Designing a minibinder against a bacterial NTR domain-containing protein

Let us begin with an arginine. It sits on a loop of our target, a bacterial NTR domain-containing protein, and three acidic side chains of a 91-residue helical minibinder gather around its positive charge.

Here is the target: MAFLALAALLAATHASACQCFNFSRAEIVQRADIVFEGTVAAVTVARGQVQATIDVQRLEKGPDLTSITLLTPASAAACGVSFRVPQRVIVAARRDGRVWRTDLCMALALRPLPFVPSR

And here is the starting binder: DELKLLELLVKYAKKLLKKVAKKAKKLGLKEEVKKAEKAFKAAEKAAKEKDVEYAEIYFDYGFQLLSKLMKKVFGVEIDQEEFEEEVEKKQ

Predicted starting complex, target first:
Amino acid sequence: MAFLALAALLAATHASACQCFNFSRAEIVQRADIVFEGTVAAVTVARGQVQATIDVQRLEKGPDLTSITLLTPASAAACGVSFRVPQRVIVAARRDGRVWRTDLCMALALRPLPFVPSR
Amino acid sequence: DELKLLELLVKYAKKLLKKVAKKAKKLGLKEEVKKAEKAFKAAEKAAKEKDVEYAEIYFDYGFQLLSKLMKKVFGVEIDQEEFEEEVEKKQ
């Protein structure tokens, strides 16, 4: 009895979160329709989606937009990205119909690392 | 023809921008007007190059800027889907 209860508790703690295919930065940039650095200006949440408006400061790839509104899922389990205001970010997004979408997998591949001496 | 519709969409959006631009500039929104003008020019150029995707991208961005200008200047909310439907009727 106690052993089965412990196994059920461990299975609950292993409930799946967002799982990303292990793409390199270069592969994410290749797959993305826009890649840019910017500052998050606004965040709203509705209907399970996060809408972030980002002021573009540096464009790496895509159309020359100075501001972009993008969507991401509201939960990390659905591979959503948490945005705060203000926040400096590097973003890759894909065009899906008339909207820009990003997710945690793209964000992780582009995330700047803290300064690490030598390597 | 989606390309022809986008060209017409840009044409009518530029006309609407002209109607708001004079008052918007007096209200200190000159840079926002310039951004919208540049976006519609980019959409028009992309359409002439038969790049439907970029024409749509630049049109969508320009319309977002135009919508903000219309709200700031006239207090009017304009809906992009309704605008596109009205323009499509002229095709």

That arginine is target R98, and it forms salt bridges with binder E56 and D60 on helix 3 and E84 on helix 4. D60 also pairs with target R95. Nearby, binder Y54, I57, Y58 and Y61 lie along the target stretch from P63 to S67.

Every structure here is generated by a model, and every effect on binding is predicted by scoring those structures, not measured. We compare each variant with the parent sequence, meaning the best design so far.

1. We start with Y54F, E56P and E84D, which together rank far lower. In the parent sequence, Y54 rests on target P63 and both glutamates pair with target R98. The variant has no reliable placement on the target. Proline may distort helix 3 as well as removing a charge, but we cannot separate the three mutations.

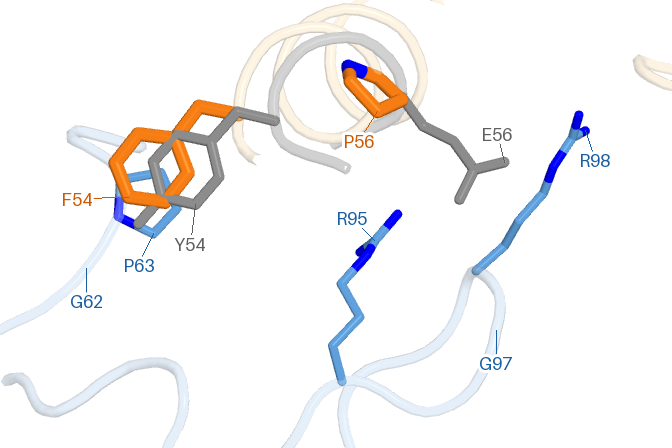
Binder Y54F and E56P near target P63, R95 and R98, with old side chains in gray, new ones in orange and target residues in blue. Throughout, dashed lines are the polar contacts of just the one model drawn; the description keeps to bonds found in a majority of the models.

2. Y61N, on helix 3, is expected to enhance affinity greatly. The tyrosine lies against target L65 and S67 and hydrogen-bonds to T66. Asparagine keeps the L65 contact and bonds to the backbone of S67. On binder helix 2, K35 now meets target T66 and K38 pairs with target D64, while binder E53 is no longer close to the like charge of target D33. A short amide suits an exposed backbone, and it plausibly lets the whole binder settle better. We carry Y61N forward.

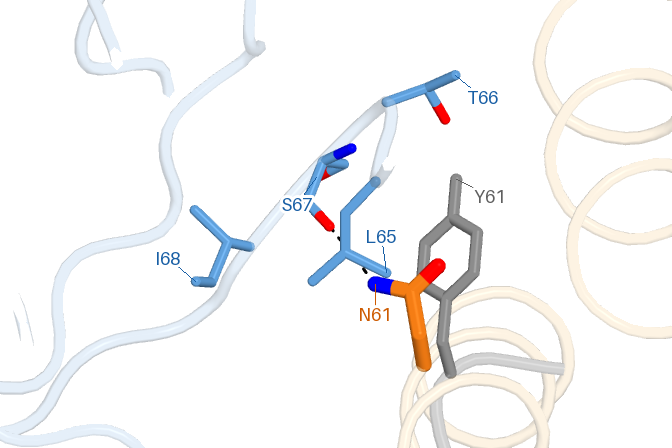
Binder Y61N beside target L65, T66 and S67.

3. The combination I57M, Y58Q and E84H is strongly disfavored by the calculation. Binder I57 normally nestles among target P63, R95 and W100, while Y58 covers P63 and L65 and bonds to the D64 backbone. No dependable pose emerges. Flexible replacements may fit this patch poorly, and histidine is a weak substitute for an acid beside target R98.

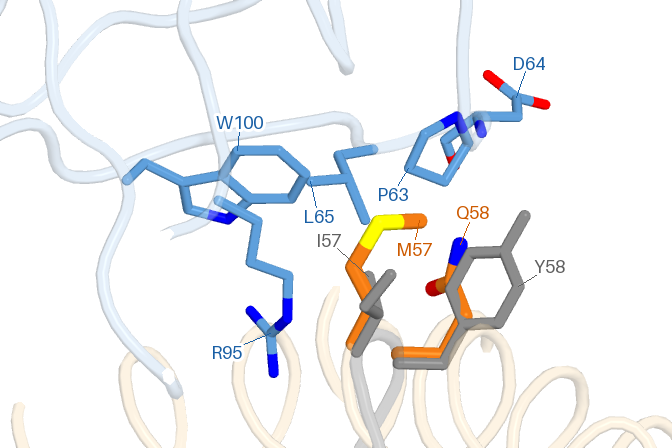
Binder I57M and Y58Q, overlaid on the parent pose, near target P63, D64, L65 and W100.

4. E31K leaves the ranking essentially unchanged. This helix 2 position makes no consistent contact with the target as either glutamate or lysine, which probably explains why it tolerates a charge reversal. The parent sequence stays.

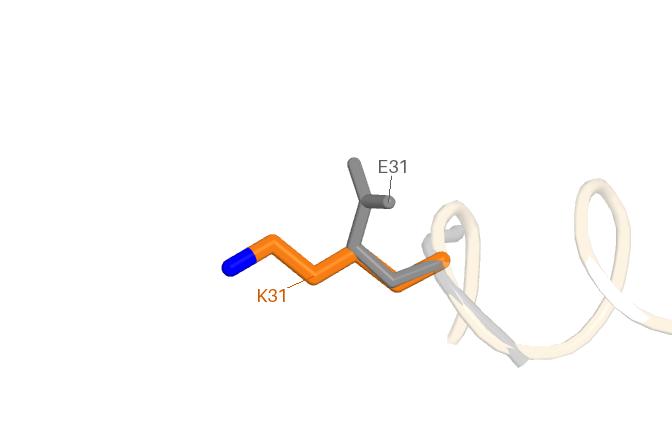
Binder E31K, with no target residue near enough to show.

5. With E56D, the design ranks lower. In the current parent sequence, glutamate pairs with both target R95 and R98 and lies against R98. Aspartate, one methylene shorter, keeps only the R95 bridge, and binder D60 loses R98 too. New contacts elsewhere, including binder K35 with target D55, do not compensate. Reach seems to matter here as well as charge.

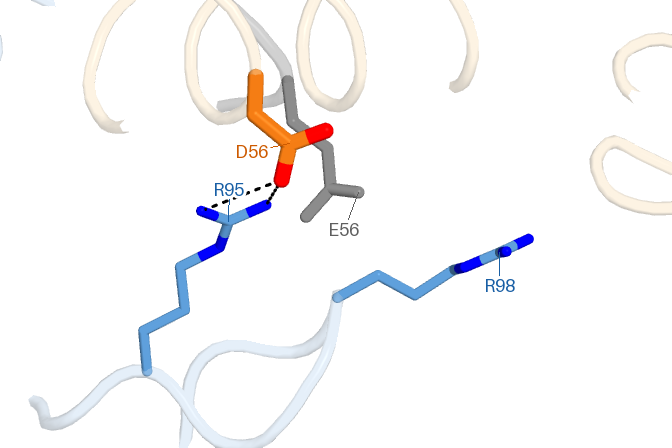
Binder E56D with target R95 and R98.

6. K35D, E56Q and D60T give a variant that is far inferior by the score. Two acids facing target R95 and R98 become neutral, and the lysine on target T66 becomes acidic. Lost charge pairing is a reasonable suspect, although the modelled complex is too uncertain to show it.

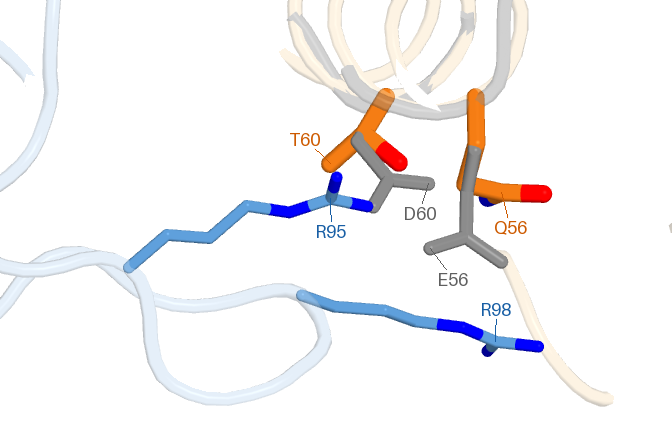
Binder E56Q and D60T near target R95 and R98.

7. Next come Y54F, E56Y and E84W, which are expected to reduce affinity sharply. Bulky aromatics replace two acidic partners of target R98, and the ring on target P63 loses its hydroxyl. With no trustworthy pose, we can only infer that the rings may be poor substitutes for the salt bridges.

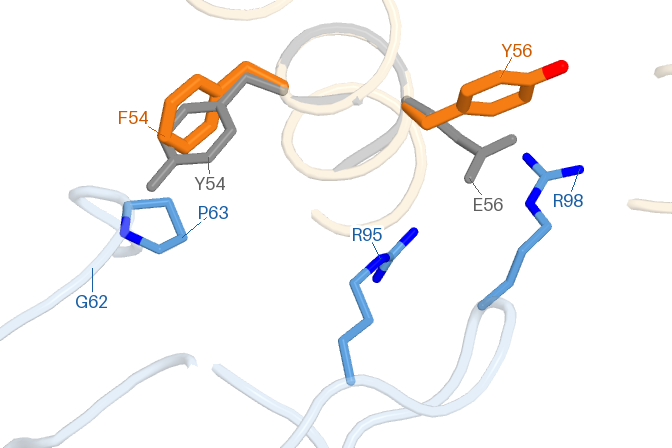
Binder E56Y and Y54F, placed on the parent pose, near target P63, R95 and R98.

8. D60A, on its own, ranks far lower. Aspartate bridges target R95 and R98, whereas alanine holds no steady contact. Binder E56 also stops resting against R98, and binder K38 loses target D64. Binder Q64 and K68 pick up target T69 and T53, respectively, without making up the difference. This single mutation is good evidence that the arginine pair calls for a carboxylate here.

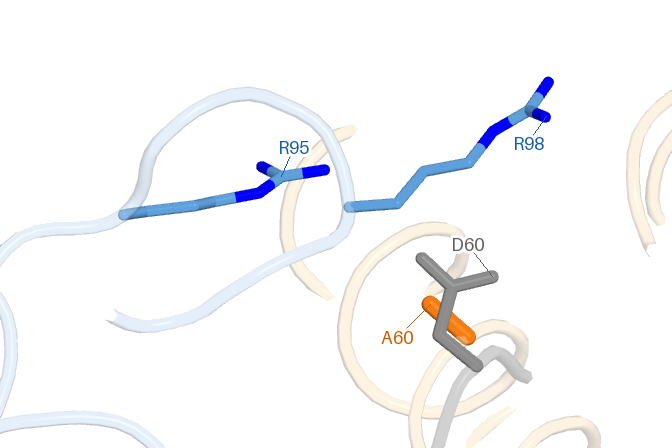
Binder D60A facing target R95 and R98.

9. The calculation heavily disfavors K35E, I57Y and D60Q together, and gives no convincing arrangement of the complex. Removing the D60 charge fits what we just saw with alanine. But tyrosine may also crowd the space by target P63 and W100, so the blame remains open.

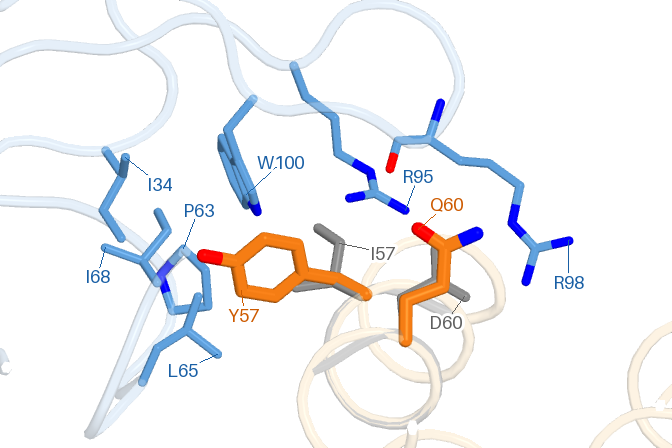
Binder I57Y and D60Q, overlaid on the parent pose, among target P63, R95, R98 and W100.

10. A variant carrying K35E, E56Y and N61Y is much inferior by the score. Binder E35 and Y61 both hydrogen-bond to target T66, and Y56 still leans on R98. However, the salt bridges from position 56 disappear, as do the bonds from binder N61 and Y58 to the target backbone at S67 and D64. The new hydrogen bonds appear to be a poor trade.

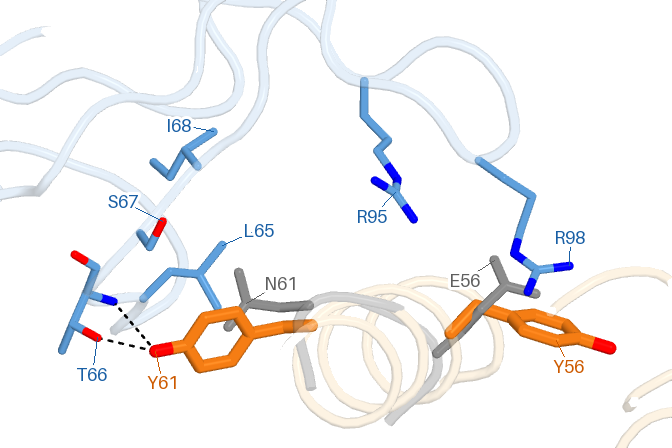
Binder N61Y and E56Y with target L65, T66, S67, R95 and R98.

11. Y54W is expected to reduce affinity. Tyrosine touches target P63, and the larger tryptophan spreads over both G62 and P63. These contacts do not explain the decline, but they warn us that covering more of the target need not improve a prediction.

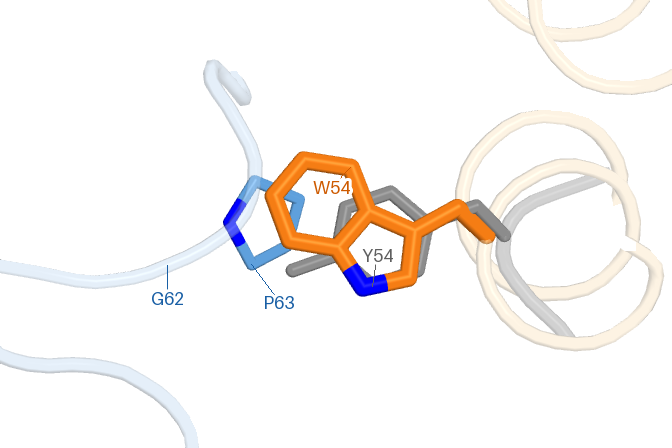
Binder Y54W beside target G62 and P63.

12. For K35R, the calculation shows no clear preference. Arginine keeps the lysine's contact with target T66 and adds a salt bridge to target D55. Perhaps the pairing gains little over leaving both charges in water. We keep lysine.

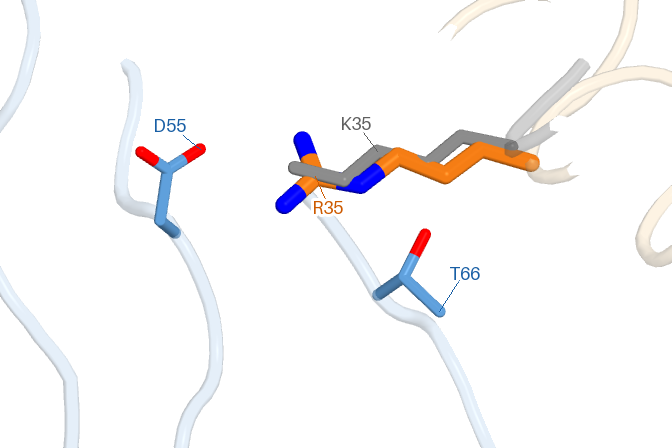
Binder K35R with target D55 and T66.

13. Now take E31K, F59Y and Q64E, which together rank higher. Position 31 remains away from the target, and position 59 only grazes target R98 with either ring. The visible change is at binder position 64 on helix 3, where a glutamine that hardly reaches target T69 becomes a glutamate that hydrogen-bonds to it. A carboxylate is a good acceptor for a threonine hydroxyl, so this may be the source of the gain, though no variant isolates it. All three mutations enter the parent sequence.

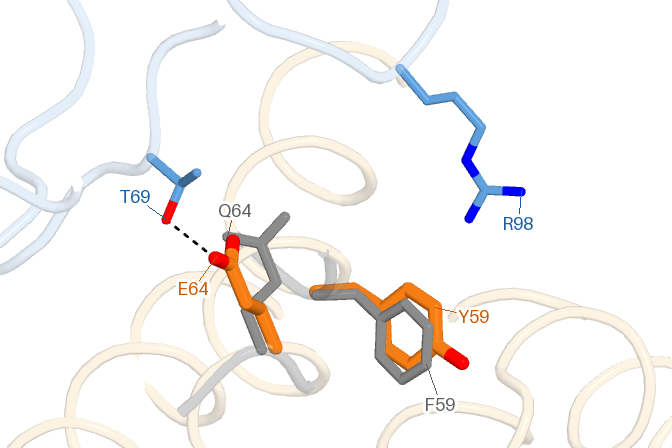
Binder Q64E and F59Y near target T69 and R98.

14. On this new parent sequence, K35E, E56Y and N61Y again rank far lower. Y56 touches target R98 without a salt bridge, and position 61 exchanges the S67 backbone bond for a bond to T66. Binder K38 also loses target D64. The same sacrifices at 56 and 61 thus accompany a large drop in both backgrounds.

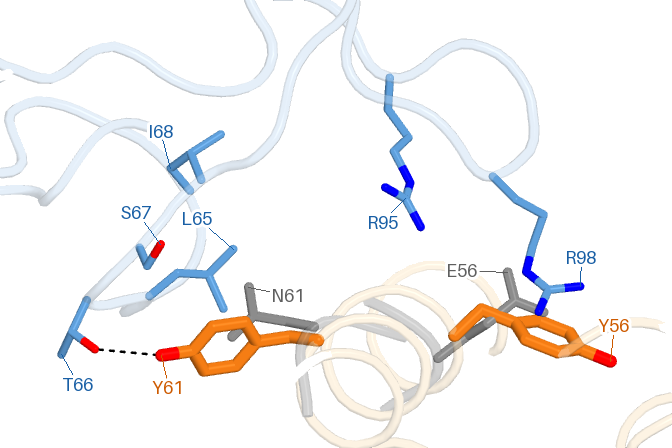
Binder N61Y and E56Y beside target T66, S67, R95 and R98.

15. Y54F alone is disfavored by the calculation. Both rings sit on target P63, so the contacts offer no explanation. Since tryptophan also falls short, the tyrosine hydroxyl may contribute something, but we see no steady partner for it.

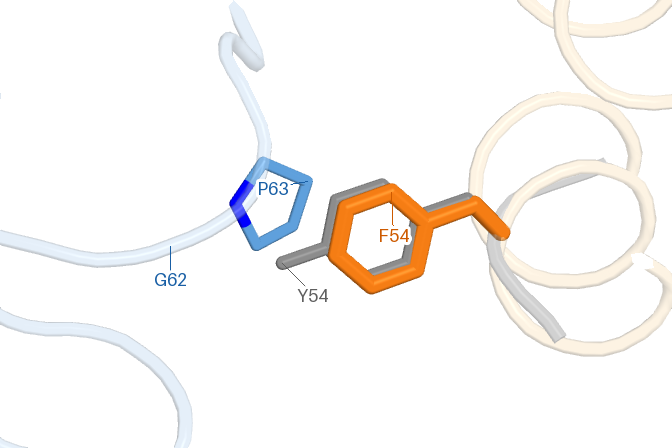
Binder Y54F next to target G62 and P63.

16. A large loss of affinity is expected from K35R, Y54I and Y58F, and the binder cannot be placed with confidence. Isoleucine removes the ring over target P63, while phenylalanine lacks the hydroxyl that Y58 can offer the target D64 backbone. K35R was neutral by itself, so suspicion falls on the two tyrosine replacements.

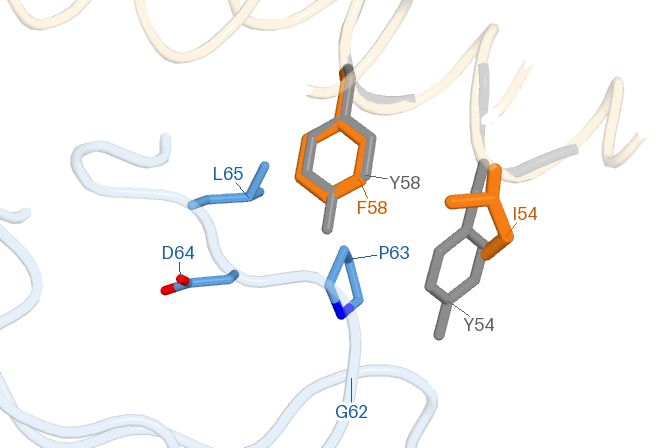
Binder Y58F and Y54I, set on the parent pose, along target G62, P63, D64 and L65.

17. Y54L, I57W and Y58W are, as a set, far inferior by the score. All three original side chains meet target P63, and I57 also reaches R95 and W100. Two tryptophans could overfill this region, although without a credible pose that remains a guess.

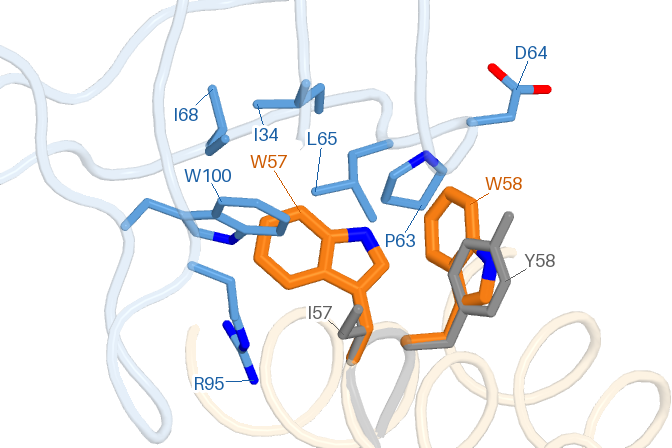
Binder I57W and Y58W, overlaid on the parent pose, near target P63, L65, R95 and W100.

18. Here is N61Y by itself, and it ranks far lower. Tyrosine keeps target L65 but bonds to T66 in place of the S67 backbone. Binder K35 and K38 lose their hold on target T66 and D64, and binder E53 again approaches target D33. This nearly reverses variant 2, supporting the idea that position 61 influences how the whole binder sits.

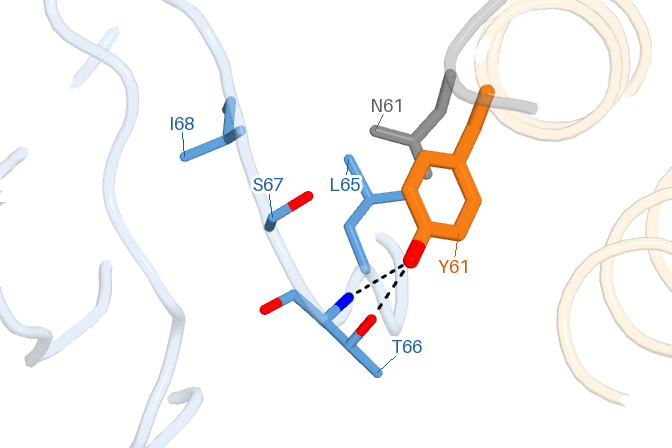
Binder N61Y against target L65, T66 and S67.

19. Combining Y54W, E56L and Y58L is strongly disfavored by the calculation. Leucine can supply neither the salt bridge to target R98 nor the hydrogen bond to the target D64 backbone, and Y54W already ranked lower alone. Any of these may contribute, as the variant's placement is unresolved.

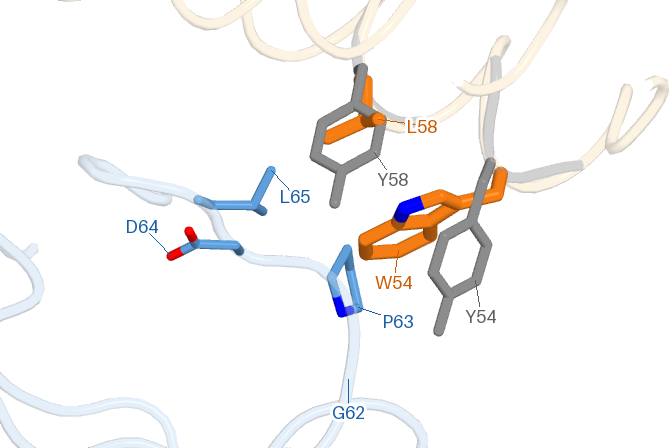
Binder Y54W and Y58L, placed on the parent pose, beside target G62, P63, D64 and L65.

The best design overall is therefore variant 13, which carries E31K, F59Y, Y61N and Q64E. It ranks far higher than the start, and its interface is predicted with confidence.

Its sequence is: DELKLLELLVKYAKKLLKKVAKKAKKLGLKKEVKKAEKAFKAAEKAAKEKDVEYAEIYYDNGFELLSKLMKKVFGVEIDQEEFEEEVEKKQ

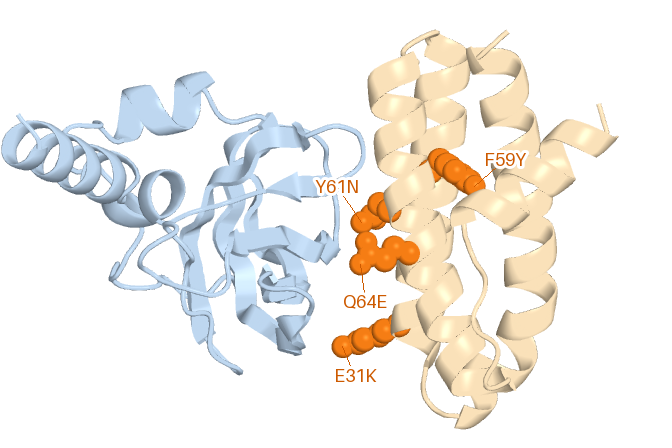
The final complex, with the target in pale blue, the binder in pale orange and the side chains that differ from the start as orange spheres.

So what does this target want? At target R95 and R98, the predictions favor a cluster of binder acids: aspartate at 60 to bridge both arginines, and glutamate at 56 for its reach. Binder E84 joins them, though it is never tested alone. Around target P63, they favor tyrosine at binder position 54 over phenylalanine or tryptophan. Binder I57 supplies compact hydrophobic packing and Y58 a ring with a backbone hydrogen bond, but the evidence for these two comes only from combined mutations.

Further along helix 3, the predictions strongly favor a small asparagine at 61, bonded to the target S67 backbone, with binder K35 and K38 reaching target T66 and D64. Glutamate at binder position 64 may add a useful bond to target T69. What they advise against is neutralizing or shortening the acids, putting tyrosine at 61, and adding bulk around target P63 simply to gain contact.